Side-chain replacements in a minibinder against translation initiation factor 2 subunit beta

The starting design is a 66-residue minibinder modelled against translation initiation factor 2 subunit beta from unclassified Klosneuvirinae, possibly a single domain of that protein.

Target sequence: MNEQLYSIDYLVDRLYTELNEKASTNKKMILDKPIVKAKDKKTIFLNFTSTCNKLNRPVQDVKLYFEKEMNVISNLNSQGSLIIVGIFRENHIMKVLSSYINDFVKCKECGNCDTEIVKEDRITYNRCMICKSKKALI

Starting design: SNPYYHKFYVGFTAKEMRELIEFHEERKEKIIKENPKLSKKEVKEFLEKADIIYESLLDHLDFLEN

A model of the two together, with the target as the first chain:
Amino acid sequence: MNEQLYSIDYLVDRLYTELNEKASTNKKMILDKPIVKAKDKKTIFLNFTSTCNKLNRPVQDVKLYFEKEMNVISNLNSQGSLIIVGIFRENHIMKVLSSYINDFVKCKECGNCDTEIVKEDRITYNRCMICKSKKALI
Amino acid sequence: SNPYYHKFYVGFTAKEMRELIEFHEERKEKIIKENPKLSKKEVKEFLEKADIIYESLLDHLDFLEN
């Protein structure tokens, strides 16, 4: 009898949706976990570009942050991966990403991460899409 | 490929993650109570799938505490 019953997949999706709503009321961000692989003494952050897109940030900006923070050289490949020279663990990648988000993505006024980079008169700003504050990043 | 696995909960403290885990477990139990026409087999299937989400939350709490 299924006329008034919800499918199991629907109920699981409802649970997940409610969890995300609870997390979002705390003005937090949920990302796909970095997929990190080692190859030829390099570290490959496979879903780098998709992560940057979810952050609403140019891949080159995030790439430069990783290079500076980790003191490394890196390259973007055609599949959207960041190839980092050196051997690093997933937890290290996650810590650097968290630091980038806190420093450059998170709104300083309200804490929401729904923000964008805007350039006006050669000044780079972080603009919050929620509280509409605009803060210079330099 | 499963959308419920391998999430990164940015900006959460360990306390906030524990609160989120507690919410998940409480809501999981409430959903079963709200759907009393589910068979024992369907309840088992629901719990198995919901525990995938639970494991992702626990993995992130471990990241924060270590």

The binder's N-terminal loop runs along target K28–K33, pairing backbone to backbone, while binder F8 rests on target L31, M94, L97 and S98. The binder's two helices lie against the target helix spanning I8–A23, with salt bridges around a largely hydrophobic contact. All structures and effects on binding are computational predictions, not measurements. Each design is built on, and compared with, the best so far, called the incumbent. Replacements are always in the binder.

1. Y9→L, E45→P and I53→N lower the predicted affinity. Binder L9 and N53 keep their predecessors' partners, target I30 and Y16, but P45 only grazes target I8, and nearby binder E42 loses that residue. Proline may disturb the second helix, and asparagine offers less nonpolar surface than isoleucine.

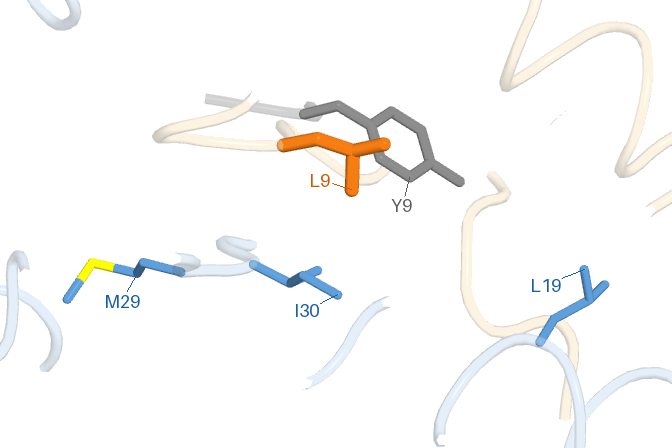
Y9→L near target L19, M29 and I30, with the old side chain gray, the new one orange and target residues blue. Only one of the repeated predictions is pictured each time, with dashes for its possible hydrogen bonds; the discussion ignores those that don't recur across predictions.

2. With F8→L, L20→N and F23→I, the design is far less likely to bind, by the model. Binder L8 preserves the backbone hydrogen bond to target L31 but loses the packing against L31, M94, L97 and S98. On the first helix, N20 gives up target K22 and A23, and I23 gives up E18 and L19. Stripping hydrophobic contact from two regions probably explains the drop.

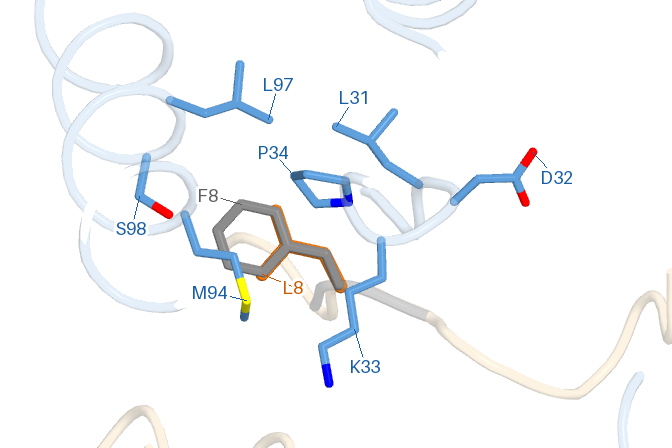
F8→L beside target L31, M94, L97 and S98.

3. H24→R with F63→Y is predicted to weaken binding. Binder H24 lies on target L15 and L19, whereas R24 finds no stable partner, and neighboring F23 loses its contacts too. Y63 keeps target N91, M94 and K95, so the likelier cause is a long, charged side chain facing a pair of leucines.

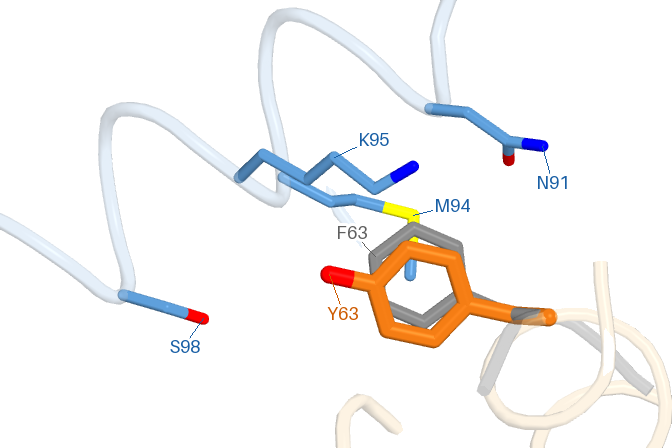
F63→Y beside target N91, M94, K95 and S98.

4. E16→R, F46→L and K49→W are computed to be strongly unfavorable, and the model cannot place the binder reliably. In the incumbent, binder E16 and K49 form salt bridges with target K28 and D9, and F46 covers target I8, L11 and V12. Reversing one charge, removing another and shrinking a hydrophobic side chain could each contribute.

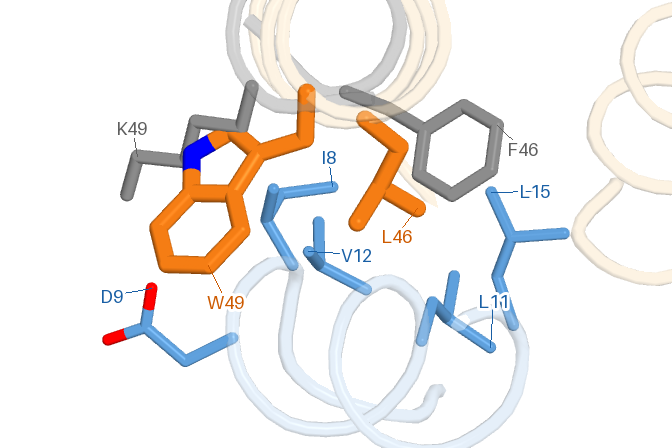
K49→W and F46→L, laid onto the incumbent's pose, near target I8, D9, L11 and V12.

5. Predicted affinity is lower with E34→Y, I53→V and F63→L. Binder Y34 forfeits the salt bridge to target R14 and gains nothing steady. L63 keeps target M94 and K95 but not N91, while V53 still meets target Y16. A new contact between binder H60 and target M94 apparently does not compensate.

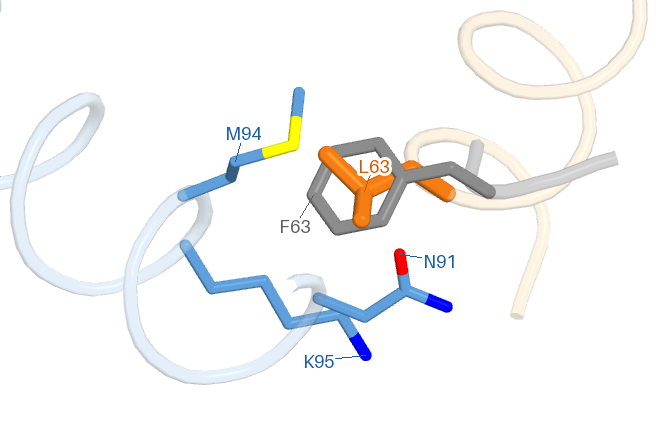
F63→L beside target N91, M94 and K95.

6. K7→N with L47→K is predicted to strengthen binding. Binder N7 trades a salt bridge with target D32 for hydrogen bonds to target Y16 and N20, and packs on Y16 as well as I30. Binder F8 also reaches target P34. Position 47 has no steady contact either way, which suggests that the short amide helps by tying the loop to the target helix. This design becomes the incumbent.

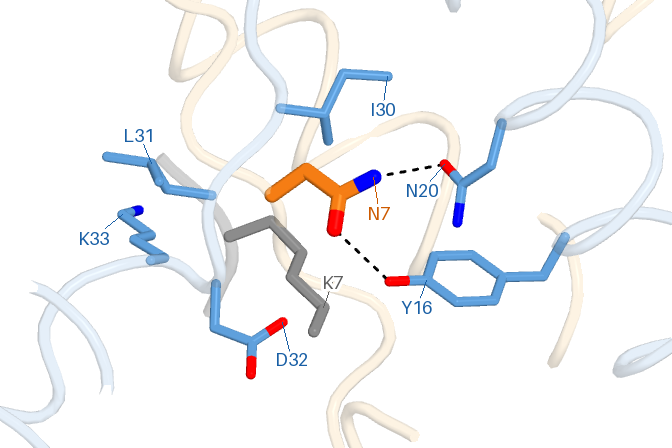
K7→N among target Y16, N20, I30 and D32.

7. F12→A, K28→W and F46→I make binding less likely, by the model. Binder A12 loses target A23 and only brushes target K28. I46 retains target I8 but not L11 or V12, and binder K49 loses its salt bridge to target D9. W28 sits more fully on target L15, but seemingly cannot offset the removal of both phenyl rings.

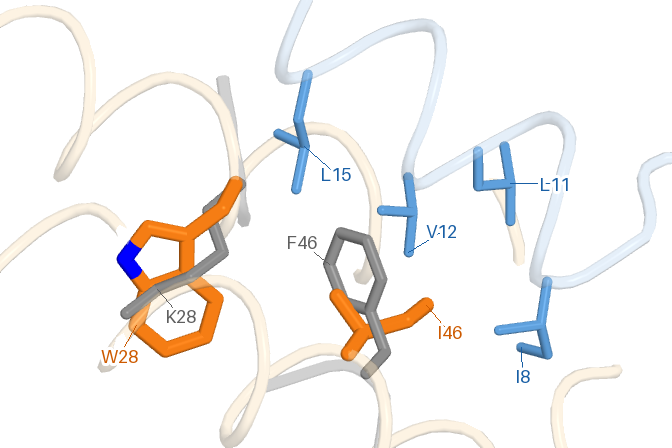
F46→I and K28→W near target I8, L11, V12 and L15.

8. G11→A, N35→P and I53→N sharply reduce predicted affinity, leaving no trustworthy pose. In the incumbent, the backbone of binder G11 hydrogen-bonds to target K28, N35 touches target L11, and I53 lies on target Y16. Alanine and proline both restrict backbone shape and may strain their loops, but the cause cannot be assigned.

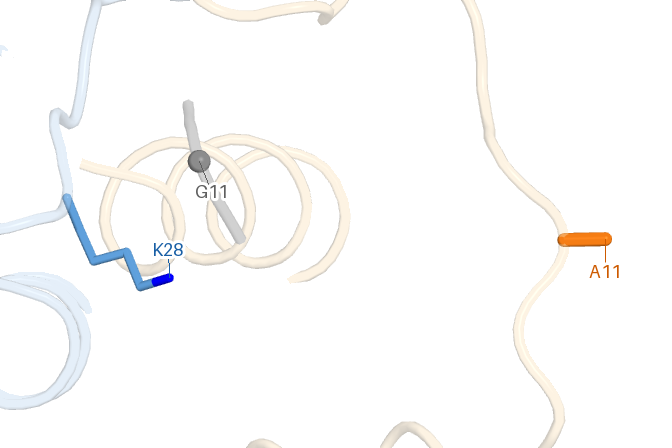
G11→A, laid onto the incumbent's pose, beside target K28.

9. The combination I31→L, E45→H and I53→V is computed to be unfavorable. Binder L31 stays on target L15 but shifts from L11 to R14, while H45 and V53 keep target I8 and Y16. The changes in contact are modest, although the branching of isoleucine may suit the target's L11/L15 surface better.

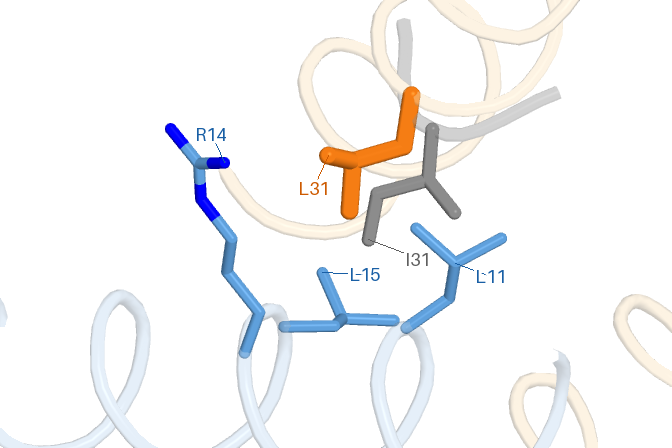
I31→L beside target L11, R14 and L15.

10. Y9→F with A50→L is predicted to weaken binding greatly. Binder F9 still packs on target I30, and L50 fully engages target V12 and L15, which alanine scarcely reaches. Binder N7, however, loses its hydrogen bond to target N20. Crowding by the leucine or loss of the tyrosine hydroxyl may matter, but the contacts do not explain so large a fall.

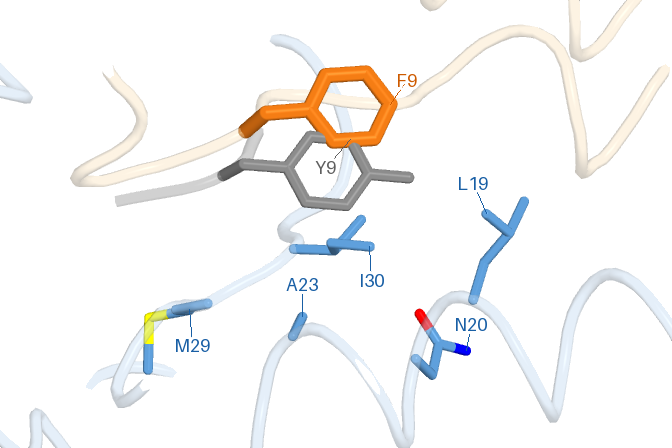
Y9→F near target L19, N20, A23, M29 and I30.

11. After N2→Q, Y9→N and I31→V, predicted affinity is much lower. Binder N9 makes only glancing contact with target M29 and I30, where tyrosine packs on I30. V31 keeps target L11 but loses L15, and binder E34 parts from target R14. Position 2 stays clear of the target, so reduced packing at 9 and 31 is the plausible cause.

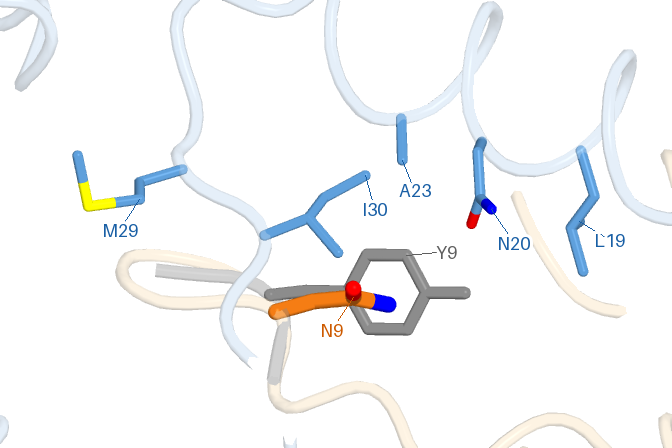
Y9→N near target L19, N20, A23, M29 and I30.

12. The design with N7→F, Y9→F and R27→E is less likely to bind, by the model. Binder F7 packs on target Y16 and I30, but its ring cannot make the hydrogen bonds to Y16 and N20. F9 keeps target I30. E27 replaces a salt bridge to target E18 with a probable repulsion, and binder I53 and L57 slip off target Y16 and L19.

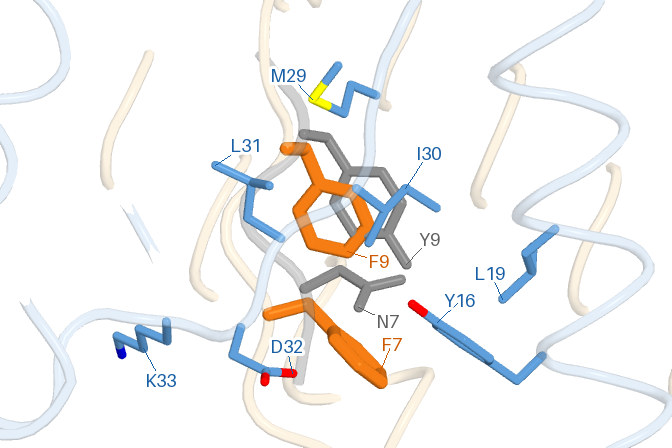
N7→F and Y9→F near target Y16, L19, I30 and D32.

13. E45→T and I53→F lower the computed affinity. Binder F53 adds target V12 to its contact with Y16, but binder N7 stops packing on that tyrosine, and T45 hardly reaches target I8. The larger ring may disturb the fit around Y16, and threonine is a poorer helix former than glutamate.

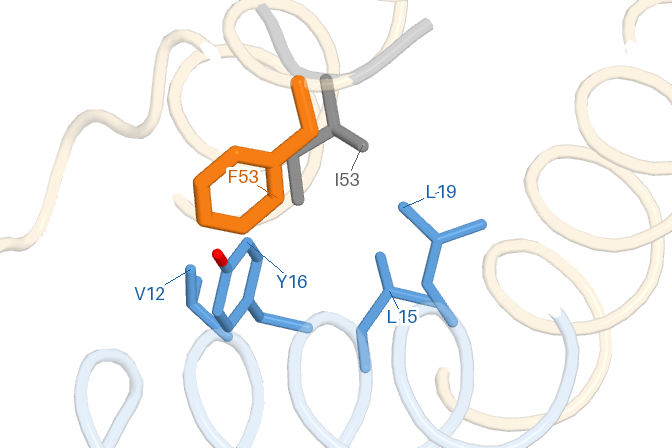
I53→F beside target V12, L15, Y16 and L19.

14. Predicted affinity is higher with H6→Y, V10→P and K30→E. Binder Y6 keeps the backbone pairing and packing with target K33, and position 30 remains off the interface. P10 stays on target M29 and I101 but loses L31 and, lacking an amide hydrogen, the backbone bond to M29. Binder R27 also loses packing on target L15 and E18. The contacts do not explain the gain, though proline may hold the loop in its bound shape. This design becomes the incumbent.

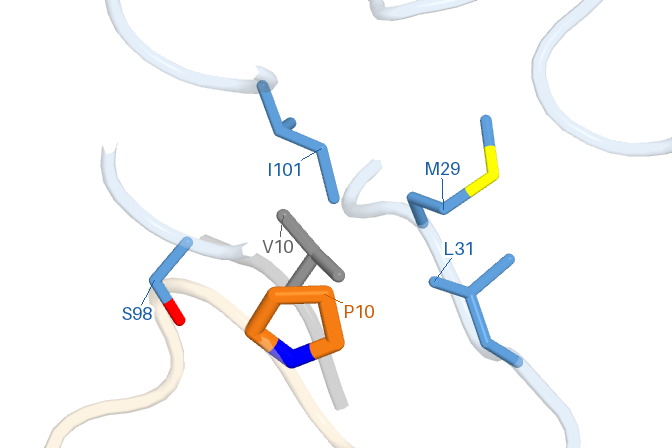
V10→P among target M29, L31, S98 and I101.

15. R18→K, V43→I and D59→E leave predicted affinity essentially unchanged. Binder E59 maintains the salt bridge to target K33, and positions 18 and 43 have no lasting target contact before or after. These conservative replacements appear tolerated, but are not carried forward.

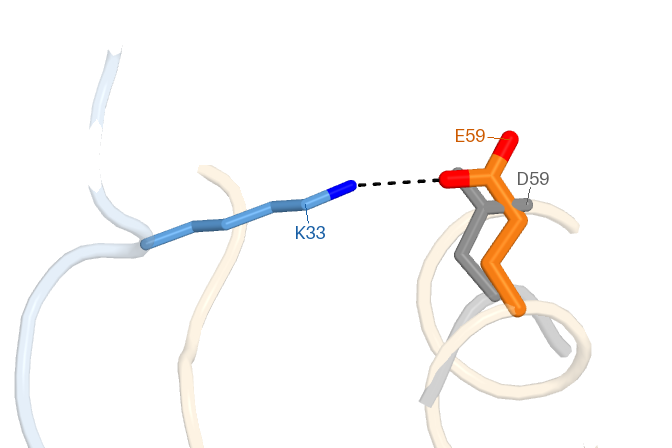
D59→E beside target K33.

16. G11→N, H24→L and L57→Q are computed to be unfavorable. Binder N11 keeps the backbone bond to target K28 and adds a hydrogen bond to the backbone of target M29. L24 still covers target L15 and L19, and Q57 still meets L19, although binder F23 loses it. A polar amide may suit that leucine poorly, or the loop may need glycine's flexibility; the contacts do not settle it.

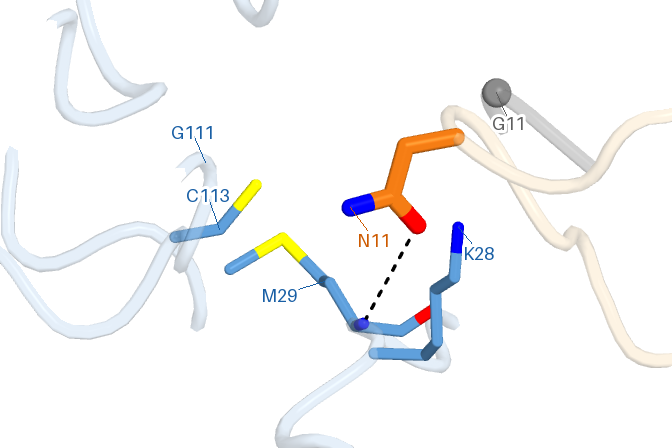
G11→N near target K28, M29, G111 and C113.

The best design overall is design 14, which carries H6→Y, K7→N, V10→P, K30→E and L47→K. Its modelled interface is confident, and it is predicted to be far more likely to bind than the starting design.

Final design: SNPYYYNFYPGFTAKEMRELIEFHEERKEEIIKENPKLSKKEVKEFKEKADIIYESLLDHLDFLEN

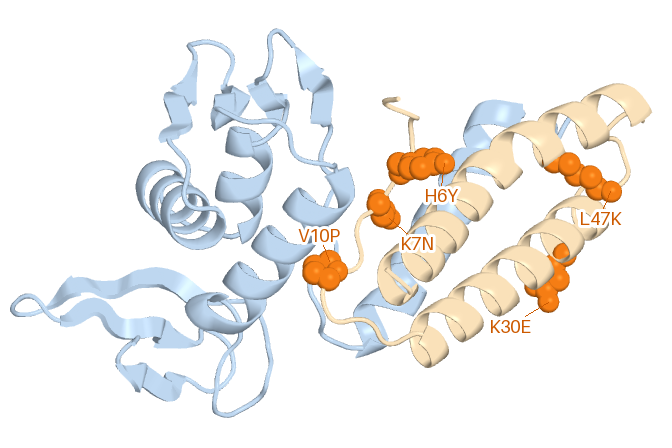
The final complex, with the target pale blue, the binder pale orange and side chains that differ from the start as orange spheres.

Because replacements always come in groups, preferences at single positions are inferences. The predictions favor a binder loop that pairs with the backbone of target L31 and K33. Within it they favor a short amide at 7 for target Y16 and N20, tyrosine at 9 on target I30, glycine at 11, and aromatic rings at 8 and 12, for target L31/M94/L97 and A23/K28 respectively. Proline is accommodated at 10, and in the final model binder Y5 lies on target V12, D13 and Y16.

On the binder's helices, the predictions favor L20, F23, H24, I31, F46, I53 and L57 covering the target's surface from I8 to A23, and F63 against target M94. Around these they favor complementary charges: acids at binder 16, 34 and 59 for target K28, R14 and K33, and bases at 27 and 49 for target E18 and D9. They disfavor designs that reverse these charges, put proline in the second helix, or make the hydrophobic side chains smaller or more polar. Extra bulk at binder 28, 50 or 53 adds contact, yet appears only in designs with lower predicted affinity.